Interviewer: A phenylalanine on a strand, with a proline and several charged side chains nearby, marks this site on UPF0311 protein DTQ70_10570 from Bacteroidota. The binder is a helical minibinder of 92 residues.

The target sequence is: MEFEFAFELRVEVADIQFMGDTHRGNRRMIPITGGTFEGPAIKGKIQAGGYDWQVIRTDGVAELDARYVLQTDDGALITIVNQGLRRGPAEVMKRLSEGKEVDPSEYYFRSIPVFETADPKYVWLSQSVFVATGIRKPDKVMIQVYKIN

The starting design is: SNKALEKQLERYLKELKKEGFDKDLFRKIAVLINVMSYFDKKKAKEYIKKLSEVVGIDEKEIKDAVEEIVEASESGDDKLDDELVEKVAKKQ

Modelled complex:
């Protein structure tokens, strides 16, 4: 099984909207305000208006559920549903929550993005399984998407 | 791991060497080197050196060009991105 780098998402986010503790855990929503993406075969912008529907579990694991729209430079629309997990030592997670720069080797951030598009040039996004690594920056989330061959 | 990035970078560098300078191929290499730099800065520097050797331009200029391409890409400024790549091409 081989991995191939497909593209990087550079997801701009606004302040976390806290809902507090629910029966599912500590619920928050993180608005997505824009961004860019680029790889060897695809490039464009991230539309504002999406959200990461995140819950922090009682064991400290963050469940990520980000849903948004990509628009390629040639005008194709692509939906993304990116579900995954982020976890790490409590002191590391605290530094992340405080907006501090943290080395990505200090935490776990992995996801499985799923894509949908009607544009024939980009239907290859719906014909393979993808996995991703994530880097949490103070003002954005960097997602490196890999195709499984 | 970085093995996927290394395999792709080696393939693109071979293609660049065989076919000569290509703006789109140079951009692809720059994007991959930038992603590699998040996880392995030593390896990213090695690929800057390899790219320099393939295109025949000194390492500092290649490093600067890669950084400028990535910064333009991150900001969404396609016009700057194209101008920078053409500048590198003229130095061959």
């Amino acid at each position: 099984m081989e991995f191939e780098f497909a593209f990087e998402l550079r997801v701009e986010v606004a302040d976390i909207q806290f809902m507090g503790d629910t029966h599912r855990g500590n619920r928050r929503m993180i608005p997505i305000t824009g961004g860019t993406f680029e790889g060897p075969a695809i490039k464009g912008k991230i539309q504002a208006g999406g959200y990461d529907w995140q819950v922090i579990r009682t064991d400290g694991v963050a469940e990520l559920d980000a849903r948004y729209v990509l628009q390629t430079d040639d005008g194709a629309l692509i939906t993304i549903v990116n579900q995954g997990l982020r976890r790490g030592p409590a002191e590391v997670m605290k530094r992340l929550s405080e907006g501090k720069e943290v080395d990505p080797s200090e935490y776990y951030f992995r996801s499985i993005p799923v894509f949908e598009t009607a544009d024939p040039k980009y239907v290859w996004l719906s014909q393979s399984v993808f996995v991703a690594t994530g880097i949490r920056k103070p003002d954005k989330v960097m997602i490196q998407v890999y195709k499984i061959n | 791991s970085n093995k996927a990035l290394e395999k792709q970078l080696e393939r693109y560098l071979k293609e660049l060497k065989k076919e000569g300078f290509d703006k789109d191929l140079f951009r692809k290499i720059a994007v991959l080197i930038n992603v590699m730099s998040y996880f392995d800065k030593k390896k990213a520097k090695e690929y800057i050196k390899k790219l320099s050797e393939v295109v025949g331009i000194d390492e500092k200029e290649i490093k600067d060009a890669v950084e400028e391409i990535v910064e333009a890409s991150e900001s969404g400024d396609d016009k700057l991105d194209d101008e920078l790549v053409e500048k590198v091409a003229k130095k061959q």

How do the two meet?

Designer: Every structure and outcome here is a computational prediction, with no experimental measurement behind it. That phenylalanine is target F5, covered by binder L5 and Q8 from helix 1 and L32 and V35 from helix 2. Binder Y12, K28 and L32 rest against target P40. Helix 4 reaches target R10, T36 and E38, and helix 5 lies near target K43 and D73.

Interviewer: The first trial is K28M/G76D. How does it fare?

Designer: It is predicted to bind more weakly than the start. On helix 2, methionine keeps the lysine's contact with target P40 and adds G39. The binder's loop glycine only grazes target T36 and K45, and the aspartate finds no lasting partner. Meanwhile, binder S73 loses its hydrogen bond to target E38 and its backbone bond to R10, and binder E74 comes off R10. Those losses may explain the result, but neither mutation can be singled out.

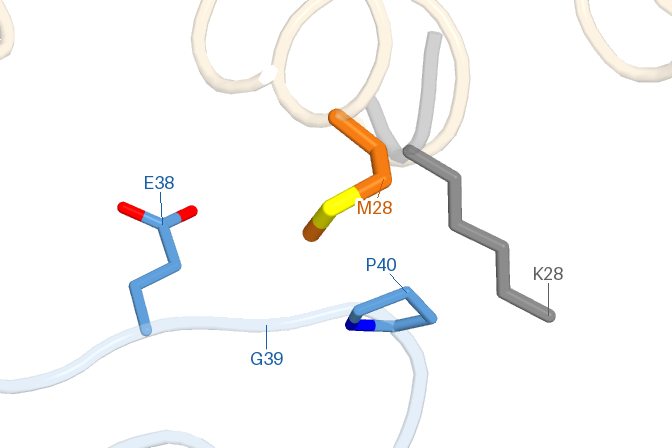
K28M is shown with target E38, G39 and P40, with the old side chain gray, the new one orange and target residues blue. Each close-up shows one of several predicted models, with close polar atoms joined by dashes; the discussion ignores those that don't recur across predictions.

Interviewer: What about R27N, also on helix 2?

Designer: That comes out far behind the start in the prediction. Arginine only brushes target E38 and K43, and asparagine holds no steady contact. So small a change in contacts doesn't explain so large a drop, though the arginine's reach or charge may matter.

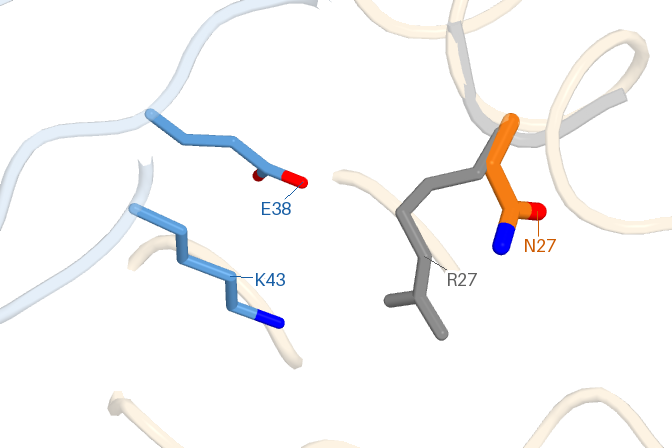
R27N is shown beside target E38 and K43.

Interviewer: And A4T/F39L?

Designer: The pair is expected to reduce affinity greatly. In the starting design, A4 on helix 1 sits against target F3 and Y146, while F39 on helix 2 meets target P104, I135 and Q144. The variant cannot be placed reliably on the target, so its contacts are unknown. A branched threonine could crowd its neighbours, or leucine could cover less surface than the ring.

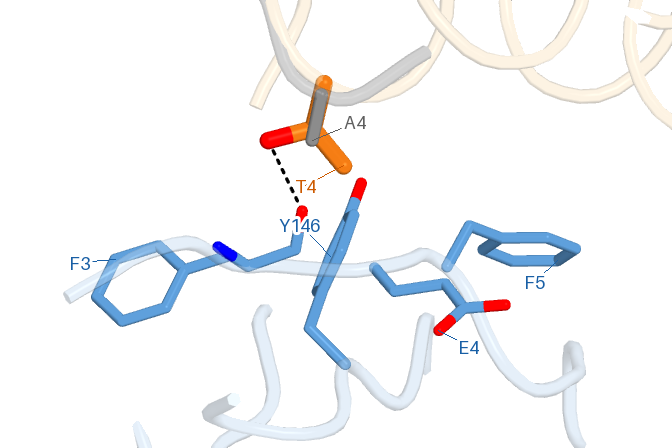
A4T appears with target F3, E4, F5 and Y146.

Interviewer: What happens with L5I/E74D?

Designer: It is inferior to the start by the score. Isoleucine on helix 1 keeps target F5 and adds Y146. On helix 4, aspartate stays against target R10 and forms salt bridges with R10 and K140, but the backbone hydrogen bond from this position to target T36 disappears. Binder S73 also loses its backbone bond to R10, and binder A4 leaves Y146. The new salt bridges apparently don't repay what the pair gives up.

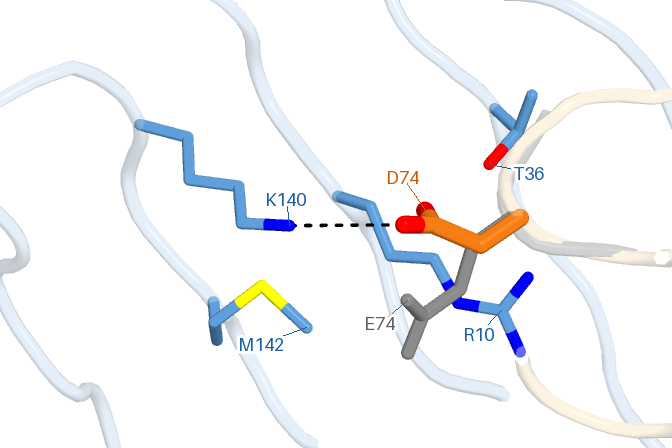
E74D is drawn among target R10, T36, K140 and M142.

Interviewer: How does K28W compare?

Designer: It is predicted to bind much more weakly. Where lysine touches only target P40, tryptophan spreads over F5, E38, G39 and P40. However, binder Q8 no longer lies against target E4, binder Y12 leaves P40, and binder V31 leaves E38. The bulky ring seems to gain its contacts by displacing its neighbours.

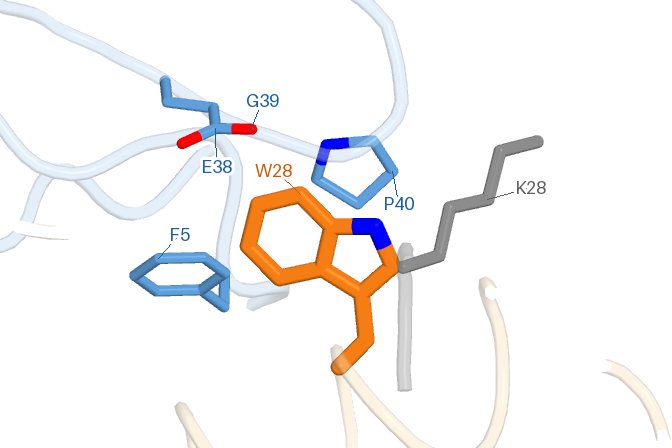
K28W is shown with target F5, E38, G39 and P40.

Interviewer: What does the prediction say of L5E/R27M?

Designer: It puts that variant far behind the start. Binder position 5 trades its contact with target F5 for packing and a hydrogen bond with Y146. Methionine loses the arginine's faint contact with target E38 and K43, and binder E74 loses its backbone bond to target T36. A carboxylate beside aromatic rings may be costly to strip of water, but replacing R27 could also account for the drop.

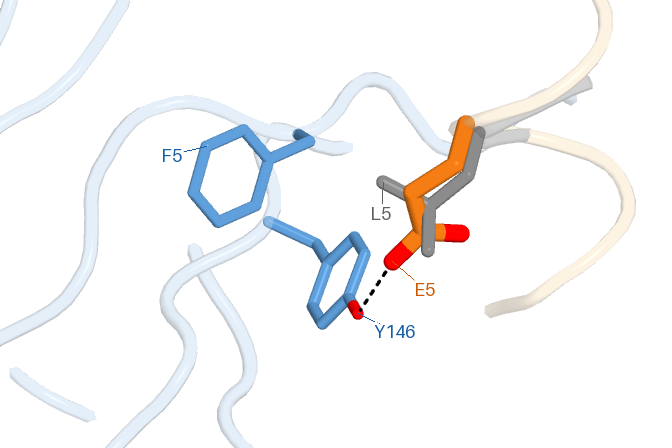
L5E appears beside target F5 and Y146.

Interviewer: On helix 4, what does S73F do?

Designer: It is expected to reduce affinity. Serine hydrogen-bonds to target R10 and E38, and its backbone also bonds to R10. Phenylalanine instead lies across target R10, T36, F37 and E38. Binder E74 gains a salt bridge with R10 but loses its backbone bond to T36, and binder Y38 shifts from target Q144 to M142. This charged patch seems better served by a small hydroxyl than by a broad nonpolar face.

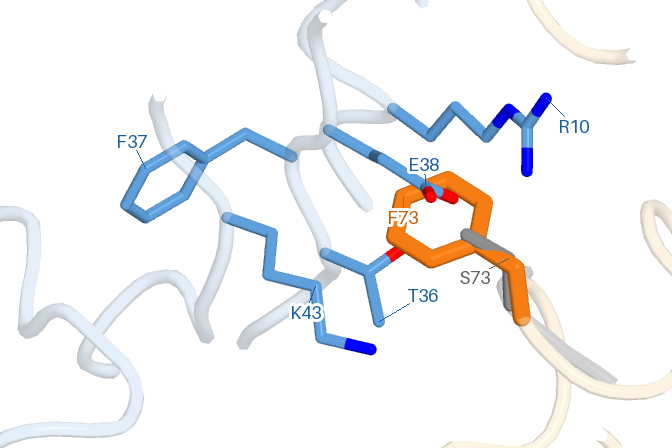
S73F is drawn with target R10, T36, F37, E38 and K43.

Interviewer: How does V35M/D78T turn out?

Designer: By the score it is far inferior, and no dependable binding arrangement emerges. Beforehand, V35 on helix 2 rests on target F5, while D78 on helix 5 pairs with target K43 and lies near the like-charged D73. The longer methionine may not fit, but its effect can't be separated from the threonine's.

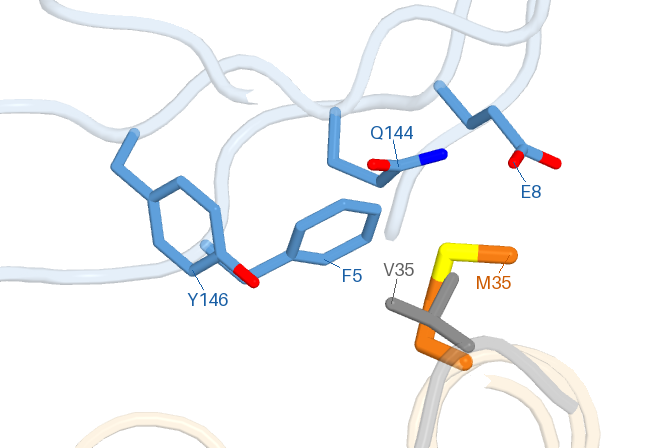
V35M is shown among target F5, E8, Q144 and Y146.

Interviewer: And V35Y alone?

Designer: Much weaker binding is predicted, again with no trustworthy placement on the target. Here a single mutation is responsible. The likely reading is that the space beside target F5 suits a compact valine and cannot hold a tyrosine ring, which would also fit the methionine result.

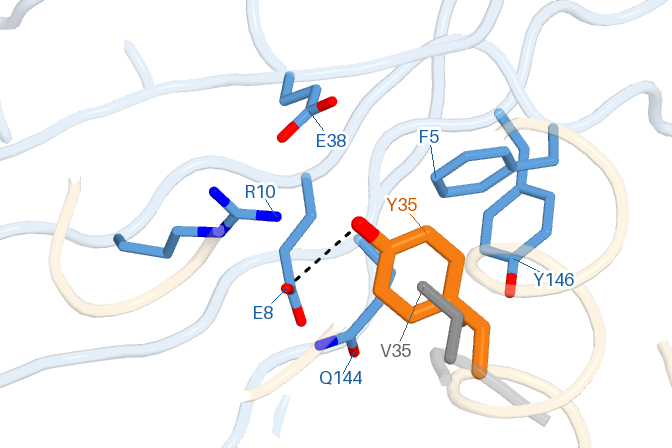
V35Y appears with target F5, E8, R10, E38, Q144 and Y146.

Interviewer: What comes of A4L/E74R?

Designer: It falls far behind in the prediction, and its position on the target is too uncertain to read contacts from. Leucine may be too large where alanine meets target F3 and Y146. Arginine replaces a glutamate that lies against target R10 and bonds through its backbone to T36, so it could bring positive charges together. Either or both might be responsible.

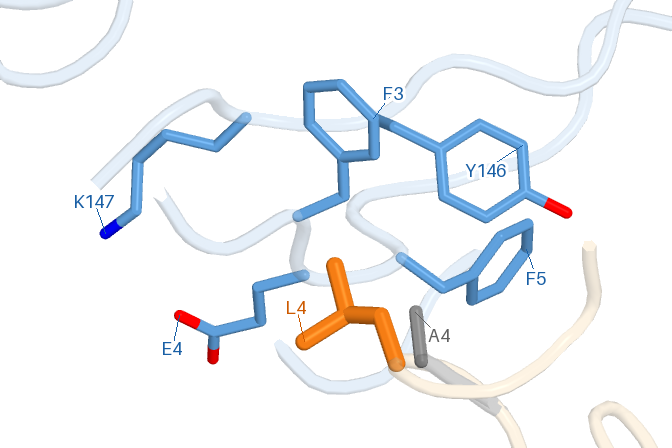
A4L is shown with target F3, E4, F5, Y146 and K147, with the variant laid onto the earlier design's pose.

Interviewer: On helix 1, how does Q8Y do?

Designer: It is expected to reduce affinity sharply. Glutamine lies against target E4 and F5 and hydrogen-bonds to the backbone of F5. Tyrosine bonds to E4 and touches P40, but lets go of F5. Binder Y12 also loses target P40, and binder Y38 loses its hold on target E8. An amide can both donate and accept hydrogen bonds along a strand's backbone, so the glutamine plausibly helps align the binder.

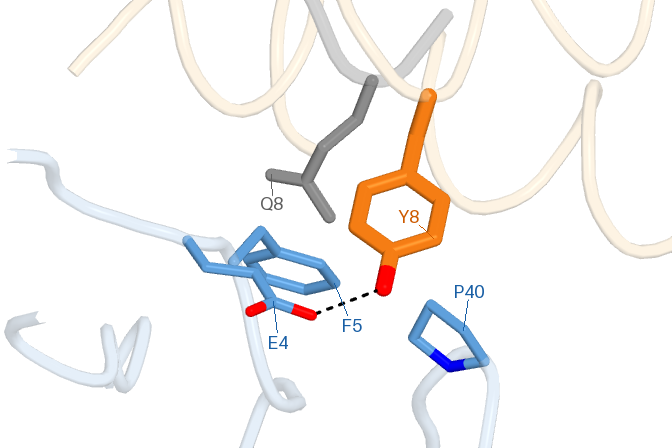
Q8Y is drawn beside target E4, F5 and P40.

Interviewer: What about R11H/R27D?

Designer: That is far inferior by the score, so the start remains the best design so far. R11 on helix 1 only skims target E4, as R27 does target E38 and K43, and neither replacement makes a stable contact. The contacts say little, but both mutations remove positive charge near target glutamates. Every variant lacking R27 fares much worse, although only R27N isolates that position.

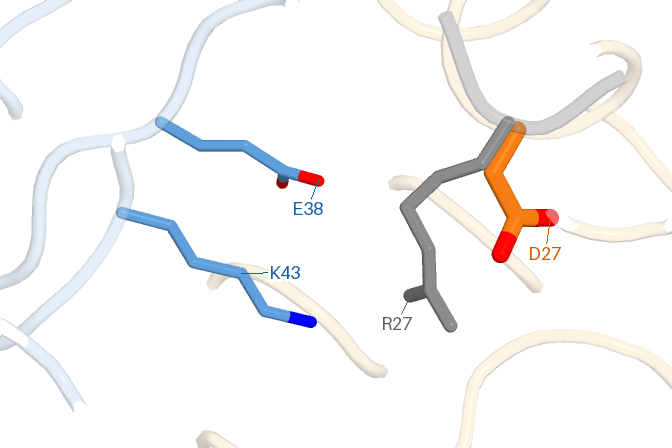
R27D appears with target E38 and K43.

Interviewer: On helix 5, what about D78N?

Designer: It is predicted to bind more tightly and becomes the best design so far. Aspartate has a salt bridge with target K43 but sits close to the negative target D73. Asparagine, nearly the same shape but neutral, gives up the bridge and hydrogen-bonds to D73. Turning a repulsion into a hydrogen bond appears to be worth more than the lost ion pair.

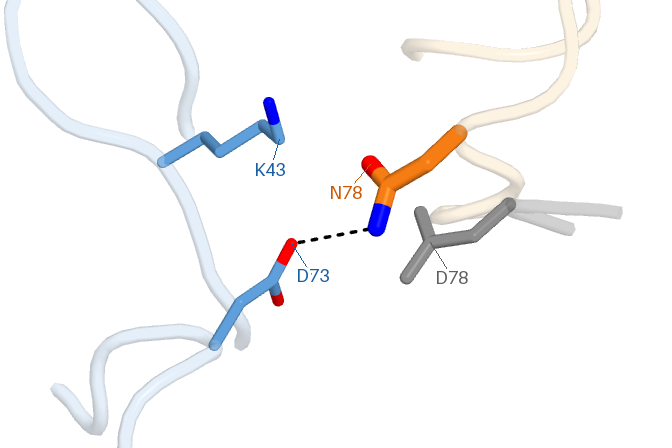
D78N is shown beside target K43 and D73.

Interviewer: With D78N carried forward, what does E74D do?

Designer: It comes out far behind the best design so far in the prediction. The backbone hydrogen bond to target T36 goes, leaving aspartate in glancing contact with target K45, and binder S73 loses its backbone bond to target R10. The same bonds vanish in L5I/E74D. That suggests shortening this side chain changes how helix 4 sits, even though the charge is unchanged.

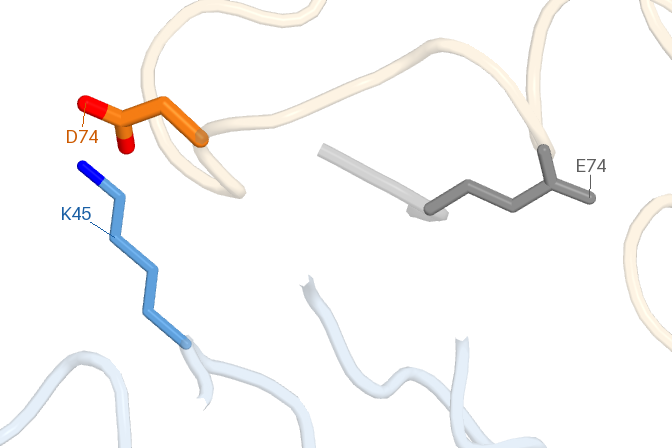
E74D is drawn with target K45, with the old binder laid onto the new pose.

Interviewer: And D81R, on the D78N design?

Designer: This mutation is expected to enhance affinity, and it is kept. The helix 5 aspartate has no steady contact in that design, though in the start it lies near the like-charged target E38. Arginine forms a salt bridge with E38 and rests against target K43 despite their shared charge. Elsewhere, binder R27 gains a hydrogen bond to the backbone of target G39, binder V31 reaches target F5, and the backbone of binder G76 bonds to target K45. The charge reversal may let this whole region settle closer.

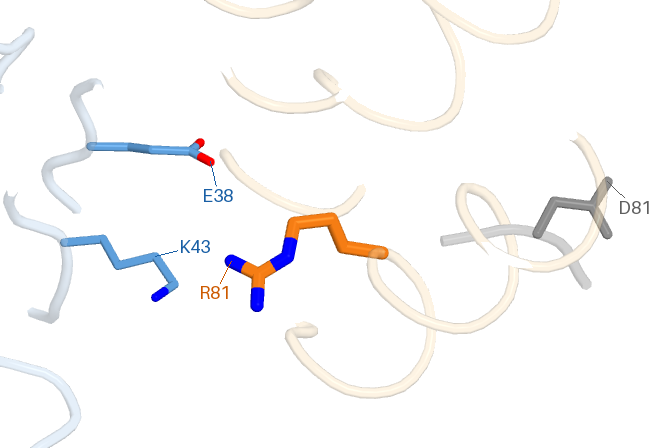
D81R is shown with target E38 and K43, with the old binder laid onto the new pose.

Interviewer: How does R11N/Y38R fare on top of D78N/D81R?

Designer: It comes out ahead in the prediction, and both mutations stay. On helix 2, tyrosine hydrogen-bonds to target E8 and touches E8, I135 and Q144. Arginine keeps the packing with E8 and I135 and makes a salt bridge with E8, though it loses Q144 and approaches the positive target R10. Asparagine at binder position 11 gives up a marginal contact with target E4. The salt bridge is a plausible contributor, but neither mutation is tested alone.

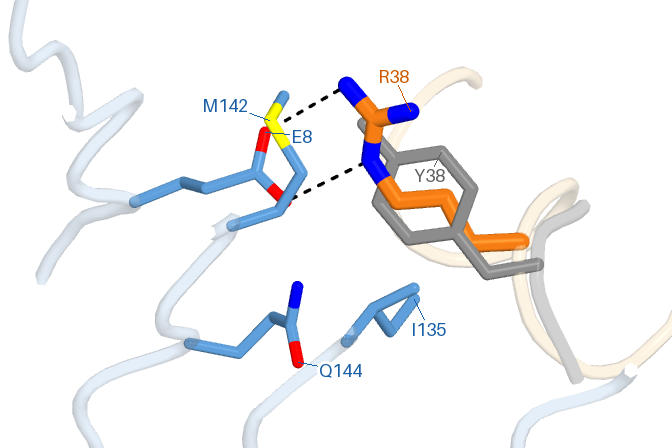
Y38R appears among target E8, I135, M142 and Q144.

Interviewer: Which design is best overall?

Designer: The one carrying R11N/Y38R/D78N/D81R. It is predicted to bind far more tightly than the start, and its interface is modelled with confidence. In that model, binder R27 holds the salt bridge with target E38 and bonds to the backbone of G39 and P40, while binder R81 remains against target K43.

Its sequence is: SNKALEKQLENYLKELKKEGFDKDLFRKIAVLINVMSRFDKKKAKEYIKKLSEVVGIDEKEIKDAVEEIVEASESGDNKLRDELVEKVAKKQ

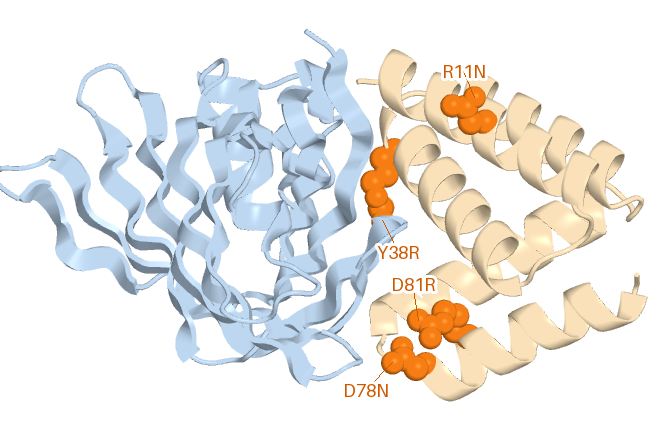
The whole final complex is shown with the target pale blue, the binder pale orange and the side chains that differ from the start as orange spheres.

Interviewer: So what does this target want from a binder?

Designer: The predictions favor a closely fitted nonpolar cover for target F5, made from binder L5, V31, L32 and V35, with Q8 bonding to the strand's backbone. Around it, the favored binder keeps a small A4 against target F3 and Y146, Y12 and K28 against target P40, and an aromatic F39 against target P104 and I135.

At the polar margins, they favor long positive side chains near the target's glutamates: binder R27 and R81 near E38, and possibly binder R38 at E8. They also favor a neutral amide at binder position 78 facing target D73, a small hydroxyl at 73, and a full-length glutamate at 74 with its backbone bonded to target T36.

They argue against large rings at binder positions 8, 28, 35 and 73, against replacing R27 because its contacts look faint, and against giving up backbone hydrogen bonds for extra side-chain contacts.